The target is a ribbon-helix-helix protein from Hyphomicrobiales.

Target sequence: MTALTDNARPRKHSLNIAGHRTSISLEDAFWTALREIAREEQRPVGDIVAEIDGARGASGLSSAIRVYVLSRYRQKATWQQGQR

Starting antibody Fv, with its heavy chain (HC) and light chain (LC) each numbered sequentially: VH: EVQLQESGPSLVKPSQTLSLTCSVTGDSIKNRYWSWIRKFPGNKLEYMGYIKQSENTLYHPSLKSRISITRDTSKNQYYLQLNSVTTEDTATYYCASKRQYVWGAGTTVTVSS VL: DIVLTQSPATLSVTPGDSVSLSCRASQSLGFHGHWYQQKSHESPRLLIKYVKRLASGIPSRFSGSGSGTDFTLSINSVETEDFGMYFCQQSFTGPSTFGGGTKLEIK

The predicted pose of the binder on its target:
């Protein structure tokens, strides 16, 4: 219940990406999910964000991150369901 | 530098269990995810599964009923068991880090009567 | 499962030629496509990770490009040590899958 009510407001996060600072605005749920993805892939959050930044085209970086996080969790859920 | 080496039998009879060992040097196995990958005759590669640092595992769905990946951190080794093998399990078996930056040399296993 | 289709199955070239190898995915991979080289009697060697990032120690004549479902490995001025098998891989979703390979061989 707490996660459903706590994560409506985006917060700013500073990241060092490829040698320069970038600020992103993410809701706690997406920020936490991004850090979980980084931990499971055993690589820094900054590396993942740098790759999203390089691939996003015209969309804003925070929006691209949210879409990426959703994609990863949807695929993870499908994969884990098959592991039952 | 991290190195991986597979060991086990080169010949296994149908219906038996294939058991392979991966010995890891240059890093502790508890801090990474470790995989088994096999290459069939004809160059088809299949990602069989991996074990996480938590010891939770994720397996290819087609193998789920007969595969087991385990580890022994005191020996710095992790293992593959594949039950009820058939000739279709004949392949070269590789151990690898999950990101496949370091692969073992591979060991060829033939399943034949 | 995500199917990766590599084409052509075989490329016959002379050293010095430039070539492109194609990998097509059955659904979008985002940037989670990778390329490996495997020479005879060797284990696979990572060439390109995440579409276009050259792995450590790989010569700059190798490059990667593409997005979504279509990815390309390019070799500018093929050298004799480049002959062998090339595989693409996706790590977007489990199970991770590989293409069927392209054999690069001397003409």
């Amino acid at each position: 219940m707490t996660a459903l009510t706590d994560n409506a407001r985006p917060r700013k996060h500073s990241l060092n990406i490829a040698g320069h600072r970038t600020s992103i605005s993410l809701e706690d749920a997406f920020w936490t999910a991004l850090r979980e993805i980084a931990r499971e892939e055993q690589r820094p959050v900054g590396d993942i964000v740098a790759e999203i930044d390089g691939a996003r085209g015209a969309s804003g970086l925070s929006s691209a991150i949210r879409v990426y996080v959703l994609s990863r969790y949807r695929q993870k859920a499908t994969w884990q369901q098959g592991q039952r | 530098e991290v190195q991986l080496q597979e060991s086990g039998p080169s010949l296994v009879k149908p219906s038996q269990t294939l058991s392979l060992t991966c010995s890891v040097t240059g890093d502790s196995i508890k801090n990474r995810y470790w995989s088994w990958i096999r290459k069939f005759p004809g160059n088809k590669l299949e990602y069989m599964g991996y074990i996480k640092q938590s010891e939770n595992t994720l397996y290819h769905p087609s193998l789920k009923s007969r595969i087991s990946i385990t580890r022994d951190t005191s020996k710095n080794q992790y293992y593959l068991q594949l039950n009820s093998v058939t000739t279709e399990d004949t392949a070269t078996y590789y151990c690898a880090s999950k990101r496949q930056y370091v692969w073992g040399a591979g060991t060829t296993v033939t399943v034949s009567s | 499962d995500i199917v990766l289709t590599q084409s052509p199955a075989t490329l016959s070239v002379t050293p010095g030629d430039s070539v492109s190898l194609s990998c097509r995915a059955s659904q979008s991979l985002g940037f989670h496509g990778h390329w490996y080289q495997q020479k005879s009697h060797e284990s696979p060697r990572l060439l390109i990770k995440y579409v276009k990032r050259l792995a450590s120690g790989i010569p700059s004549r190798f490059s990667g490009s593409g997005s979504g479902t279509d990815f390309t490995l390019s070799i500018n001025s093929v050298e004799t040590e480049d002959f062998g098998m090339y595989f693409c891989q996706q790590s977007f979703t489990g199970p991770s899958t590989f293409g069927g390979g392209t054999k690069l061989e001397i003409k």

All structures and binding outcomes described here came from computational prediction, and none was measured.

The first trial made the mutation LC R53->K in the starting design, which served as the reference. This CDR-L2 arginine formed a salt bridge with target E51. According to the model, the mutation left the interface about as strong as before. The lysine only grazed target D47 and E51, but keeping a positive charge near these acids may have been enough. The reference was unchanged.

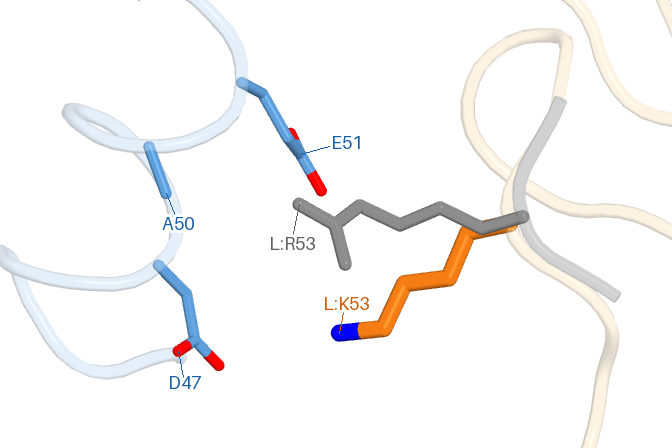
LC R53->K near target D47, A50 and E51, with the old side chain in gray, the new one in orange and target residues in blue. In every panel, a dashed line is a polar contact in that particular model; a bond that most other predictions lack is treated as absent in the text.

Trial 2 combined HC S54->D + LC G94->I. The serine, in CDR-H2, had no stable contact with the target, and the glycine, in CDR-L3, just brushed target W79. The variant was predicted to lose much of its affinity and was discarded. The model could not place it reliably on the target. Either the added charge or the branched side chain replacing a flexible glycine could have been responsible.

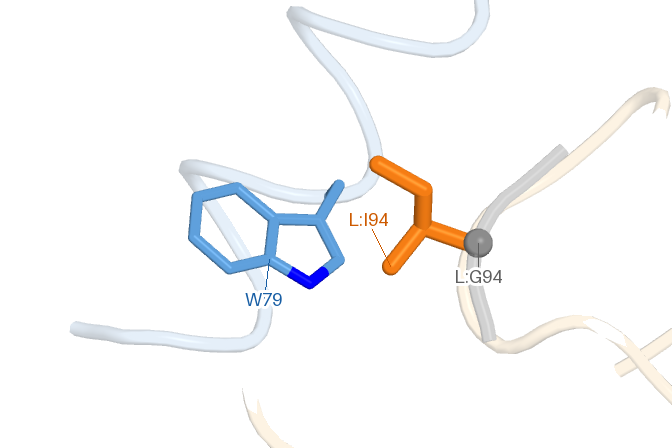
LC G94->I beside target W79.

Trial 3 tested LC R53->F, again replacing the salt-bridge partner of target E51. In the prediction, this seemed to hurt binding severely, and arginine was retained. No dependable binding pose emerged. Since lysine had been tolerated, the position probably needed a flexible, positive side chain near the acid rather than a rigid, nonpolar ring.

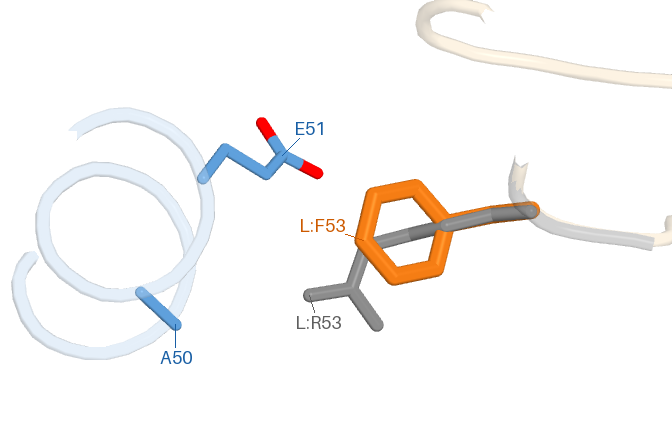
LC R53->F, overlaid on the reference pose, with target A50 and E51.

Trial 4 introduced LC G30->F in CDR-L1, where the glycine made no lasting contact with the target. The model indicated that this variant probably bound much more strongly, and it became the reference. The phenylalanine lay against target Y68 and S71. It likely covered a stretch of helix that glycine, having no side chain, had left unused, burying nonpolar surface against the tyrosine ring.

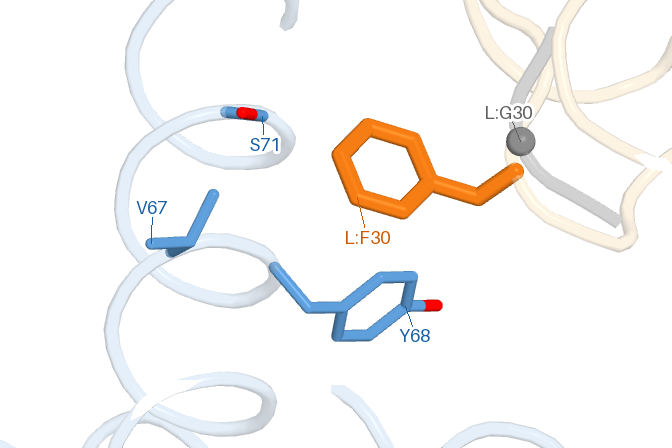
LC G30->F with target V67, Y68 and S71.

Trial 5 made LC P95->L, at a CDR-L3 proline that rested on target W79. The model reported a stronger interface, and the variant became the reference. Leucine also rested on W79, although HC L58 lost contact with target Q83 and LC T93 lost its hydrogen bond to target Q75. The contacts alone did not explain the gain; the longer, more flexible side chain may have fitted the tryptophan better.

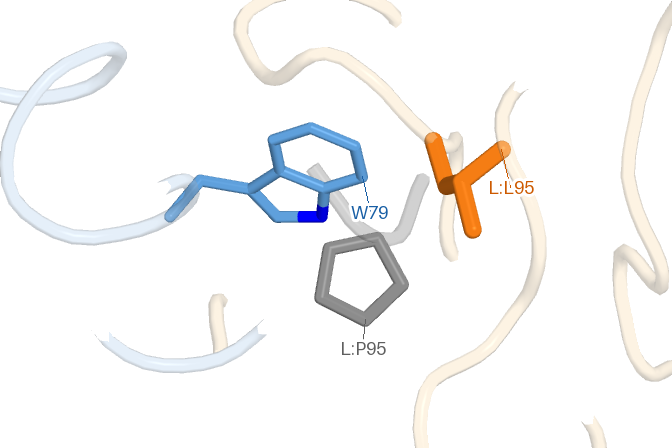
LC P95->L beside target W79.

Trial 6 tested LC Y50->K. This CDR-L2 tyrosine lay against target R43 and E51. The variant suffered a large loss of predicted affinity and was dropped. Lysine formed a salt bridge with E51 but also brought its charge close to R43. Elsewhere, LC I2 and LC Q27 gained contacts with target Q75, while HC Y33, HC K52 and LC H32 lost interactions with target Q42, E40 and R72, respectively. Repulsion from R43 and removal of the ring plausibly outweighed the new ion pair.

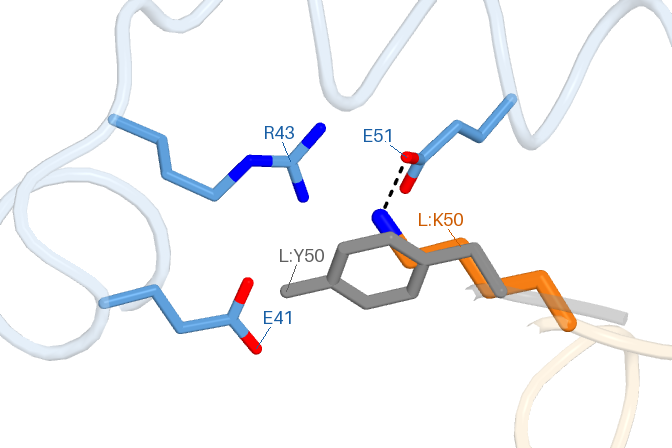
LC Y50->K among target E41, R43 and E51.

Trial 7 combined LC T93->S + LC G94->P in CDR-L3. The threonine touched target Q75, while the glycine had no consistent contact in this reference. The pair seemed to help predicted binding and was carried into a new reference. Serine touched Q75 and hydrogen-bonded to it, and proline settled against target K76 and W79. LC Q27 also gained a hydrogen bond to Q75, while HC K64 lost one to the backbone of target Q83. Proline may have stiffened the loop as well as adding contact, but neither mutation could be credited alone.

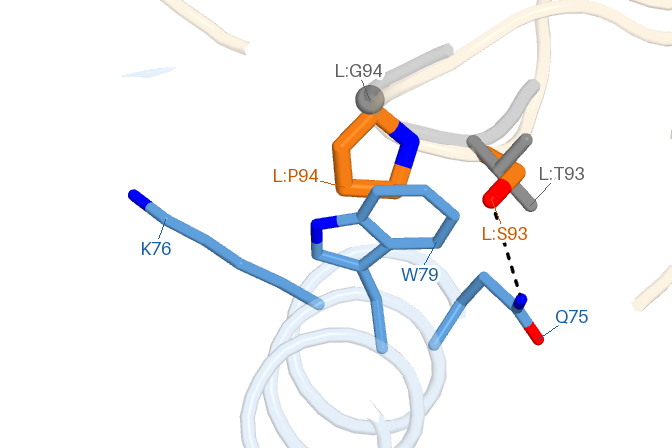
LC T93->S + LC G94->P with target Q75, K76 and W79.

Trial 8 made LC P94->F, replacing the proline that lay against target K76 and W79. Judging by the model, the variant probably bound less strongly, so proline stayed. Phenylalanine touched the same residues, but neighbouring LC S93 lost its hydrogen bond to target Q75. The compact proline may have held the loop in a shape that the bulkier residue could not maintain.

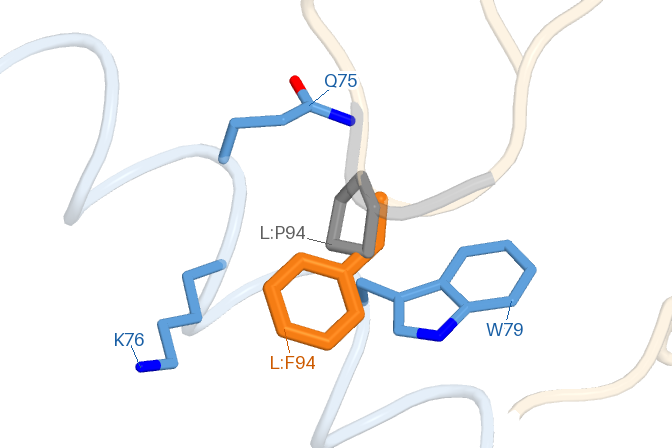
LC P94->F with target Q75, K76 and W79.

Trial 9 paired HC Y33->N + HC Y50->R. HC Y33, in CDR-H1, hydrogen-bonded to target E40 and lay against target Q42, whereas HC Y50, in CDR-H2, only skimmed E40. The model found that the pair weakened the interface, and it was not kept. Neither new residue held a contact, and the salt bridge from HC K52 to E40 disappeared. New hydrogen bonds from HC K64 to the target Q83 backbone and from LC Y50 to target E41 apparently did not compensate. The loosened hold on E40 was a likely cause, though either mutation could have produced it.

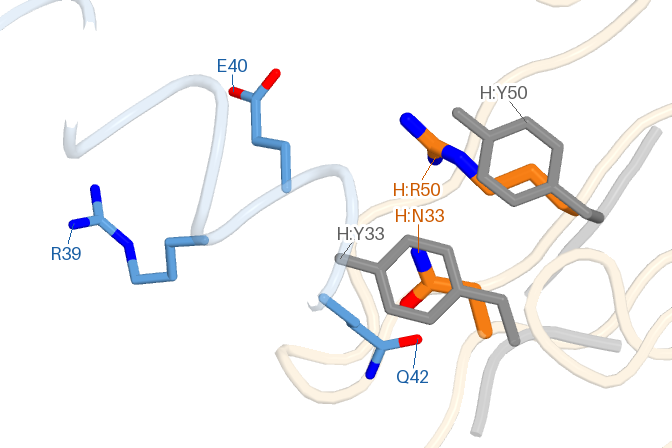
HC Y33->N + HC Y50->R near target R39, E40 and Q42.

Trial 10 tested HC R99->S in CDR-H3. The arginine hydrogen-bonded to the backbone of target E40 and E41, lay against E41 and Q42, and formed a salt bridge with E41. The variant roughly kept its predicted affinity, and the reference stood. Serine touched only Q42, to which it hydrogen-bonded. That bond may have offset the losses, or the arginine may have contributed less than its contacts suggested, since charged groups give up favorable interactions with water when they pair.

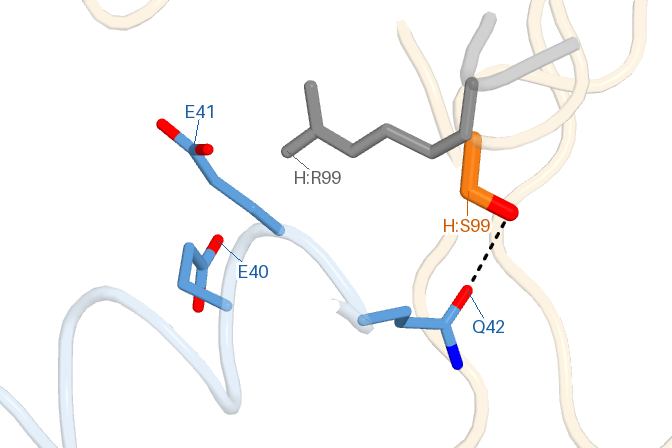
HC R99->S with target E40, E41 and Q42.

Trial 11 combined HC Y33->T + LC F92->N. The tyrosine engaged target E40 and Q42. The phenylalanine, in CDR-L3, lay along target S71, R72 and Q75 and made a backbone hydrogen bond to R72. In the model, the pair seemed very harmful to binding, and it was rejected. Threonine made no stable contact. Asparagine kept the backbone bond and added a hydrogen bond to R72, but lost the ring's packing. LC H32 gained contact with R72, while HC R99, LC Q27 and LC F30 lost interactions with target E41, Q75 and V67, respectively. Removing aromatic surface from both chains probably drove the decline, in unknown shares.

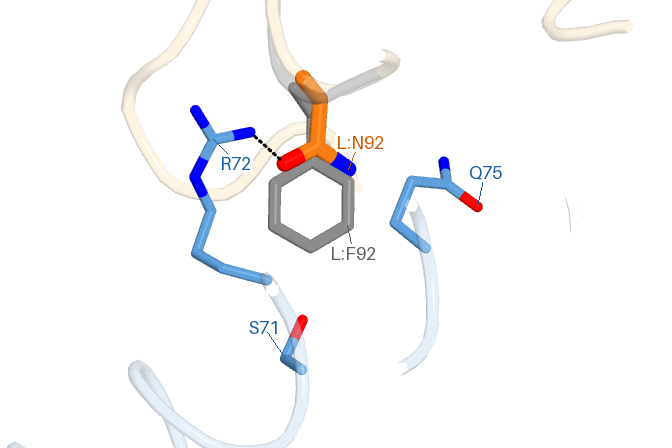
LC F92->N with target S71, R72 and Q75.

Trial 12 joined HC R32->F + LC F31->Y. The CDR-H1 arginine had only glancing contact with target Q42, and the CDR-L1 phenylalanine rested on target E51 and Y68. The prediction was that this variant probably bound less strongly, and it was set aside. HC F32 lay against Q42, while LC Y31 hydrogen-bonded to target E41 and Y68 and touched I48, E51, I52 and Y68. However, HC K52 and HC R99 lost their salt bridges to target E40 and E41, with HC R99 gaining a hydrogen bond to Q42. The local gains may have cost more elsewhere, and neither mutation could be singled out.

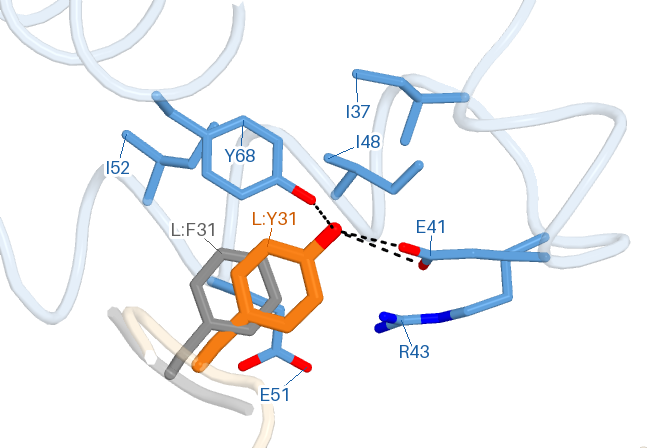
LC F31->Y with target E41, I48, E51, I52, Y68 and nearby residues.

Trial 13 made HC Q53->Y, at a CDR-H2 glutamine that just reached target Q42. The model showed the interface essentially intact, and the reference was unchanged. Tyrosine made equally marginal contact, suggesting that the ring found little surface to cover.

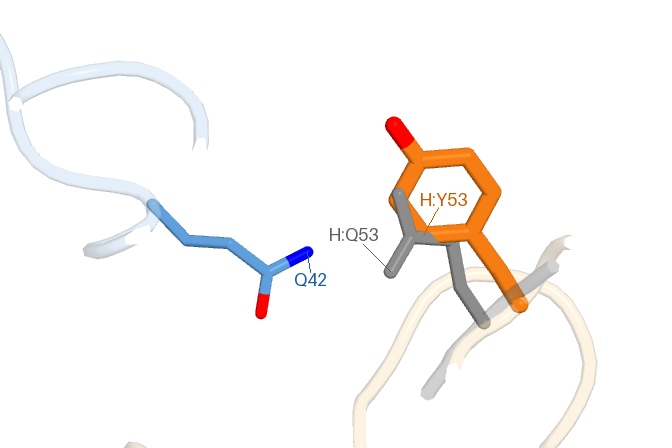
HC Q53->Y near target Q42.

Trial 14 tested HC Q53->N at the same site beside target Q42. This variant was expected to retain about the same affinity and was not adopted. Asparagine also only brushed Q42. With both larger and smaller residues tolerated, the position appeared to lie at the edge of the interface.

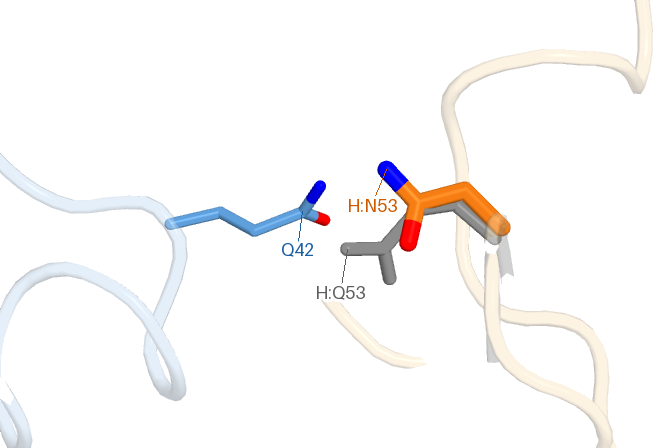
HC Q53->N near target Q42.

Trial 15 introduced HC N31->H in CDR-H1, where the backbone hydrogen-bonded to target Q42. The mutation seemed to matter little for predicted binding, and asparagine was retained. Histidine preserved the bond, presumably because a main-chain interaction depends little on the side chain.

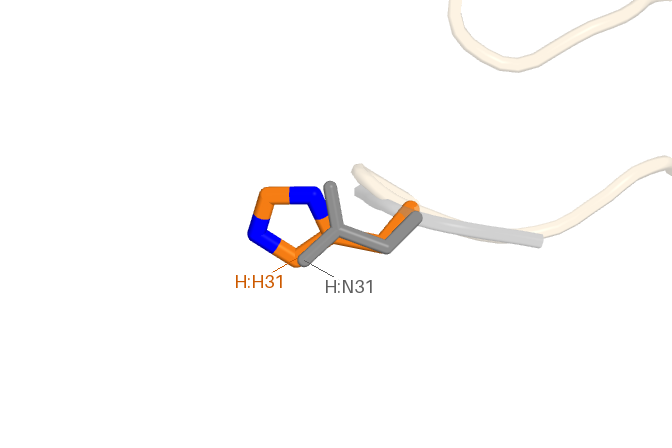
LC contacts aside, the close-up shows HC N31->H, with no target residue near enough to be drawn.

Trial 16 combined LC S93->N + LC P94->K. The serine touched and hydrogen-bonded to target Q75, and the proline lay against target K76 and W79. By the model's estimate, the variant probably bound far less strongly, and it was discarded. Asparagine kept both interactions with Q75, but lysine left W79 and only grazed target E40 and K76. HC K52 also lost its salt bridge to E40. The contacts pointed toward the loss of proline, consistent with trial 8, although asparagine could not be cleared.

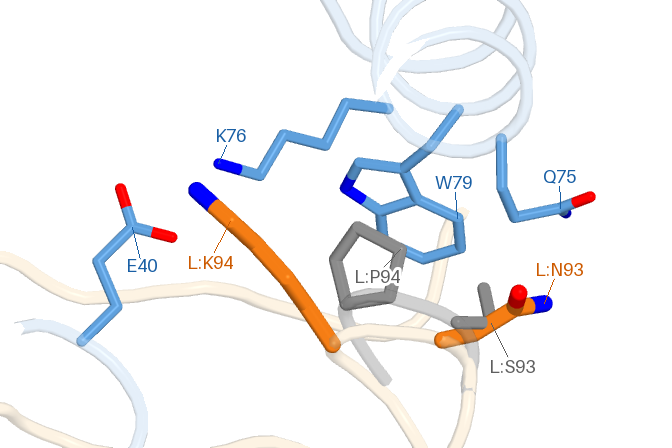
LC S93->N + LC P94->K with target E40, Q75, K76 and W79.

Trial 17 tested LC S93->V alone, replacing the hydroxyl that bonded to target Q75. The model predicted a greatly weakened interface, so serine stayed. Valine still touched Q75 but could not hydrogen-bond through its side chain. A branched, nonpolar group probably suited the glutamine's amide poorly, whereas serine, threonine and asparagine had each been able to bond to it.

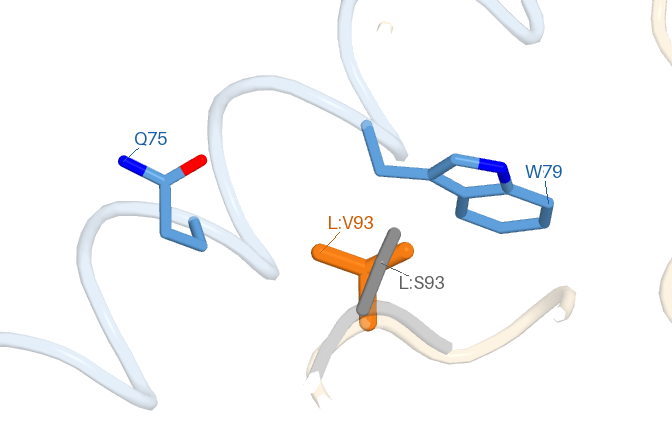
LC S93->V with target Q75 and W79.

The best design was the reference established in trial 7, carrying LC G30->F + LC T93->S + LC G94->P + LC P95->L. It had a confidently modelled interface and was predicted to bind far more strongly than the starting design.

Its sequence was: VH: EVQLQESGPSLVKPSQTLSLTCSVTGDSIKNRYWSWIRKFPGNKLEYMGYIKQSENTLYHPSLKSRISITRDTSKNQYYLQLNSVTTEDTATYYCASKRQYVWGAGTTVTVSS VL: DIVLTQSPATLSVTPGDSVSLSCRASQSLFFHGHWYQQKSHESPRLLIKYVKRLASGIPSRFSGSGSGTDFTLSINSVETEDFGMYFCQQSFSPLSTFGGGTKLEIK

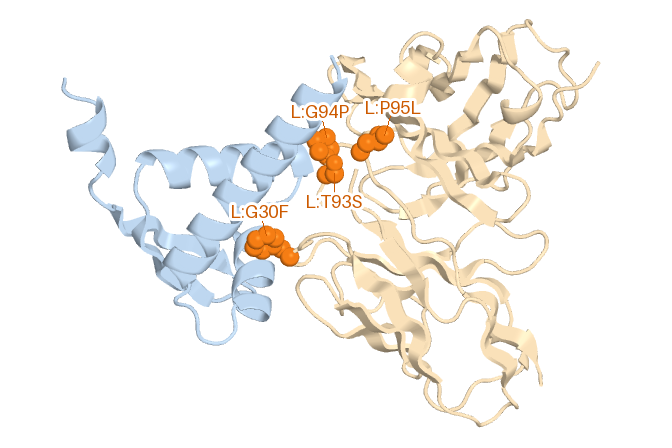
The final complex, with the target in pale blue, the binder in pale orange and side chains that differ from the start as orange spheres.

Overall, the predictions favored close light-chain coverage of the target helix running from V67 to W79. Phenylalanine at LC 30 covered V67, Y68 and S71, alongside LC F31, LC H32 and LC F92. Target Q75 was best served by a small hydrogen-bonding residue at LC 93, and W79 by proline at LC 94 and leucine at LC 95, supported by HC L58 and HC P61. Near target E51 and R43, the model preferred a positive residue at LC 53 and the neutral tyrosine at LC 50. HC Y33 and HC K52 held target E40, although their importance was never isolated, while HC 31, 53 and 99 tolerated the substitutions tried.

The predictions argued against a positive charge beside target R43, a nonpolar residue at LC 53 or LC 93, and a bulky replacement for LC P94. They also disfavored combinations that stripped aromatic rings from the interface or gained local contacts while loosening the hold on target E40.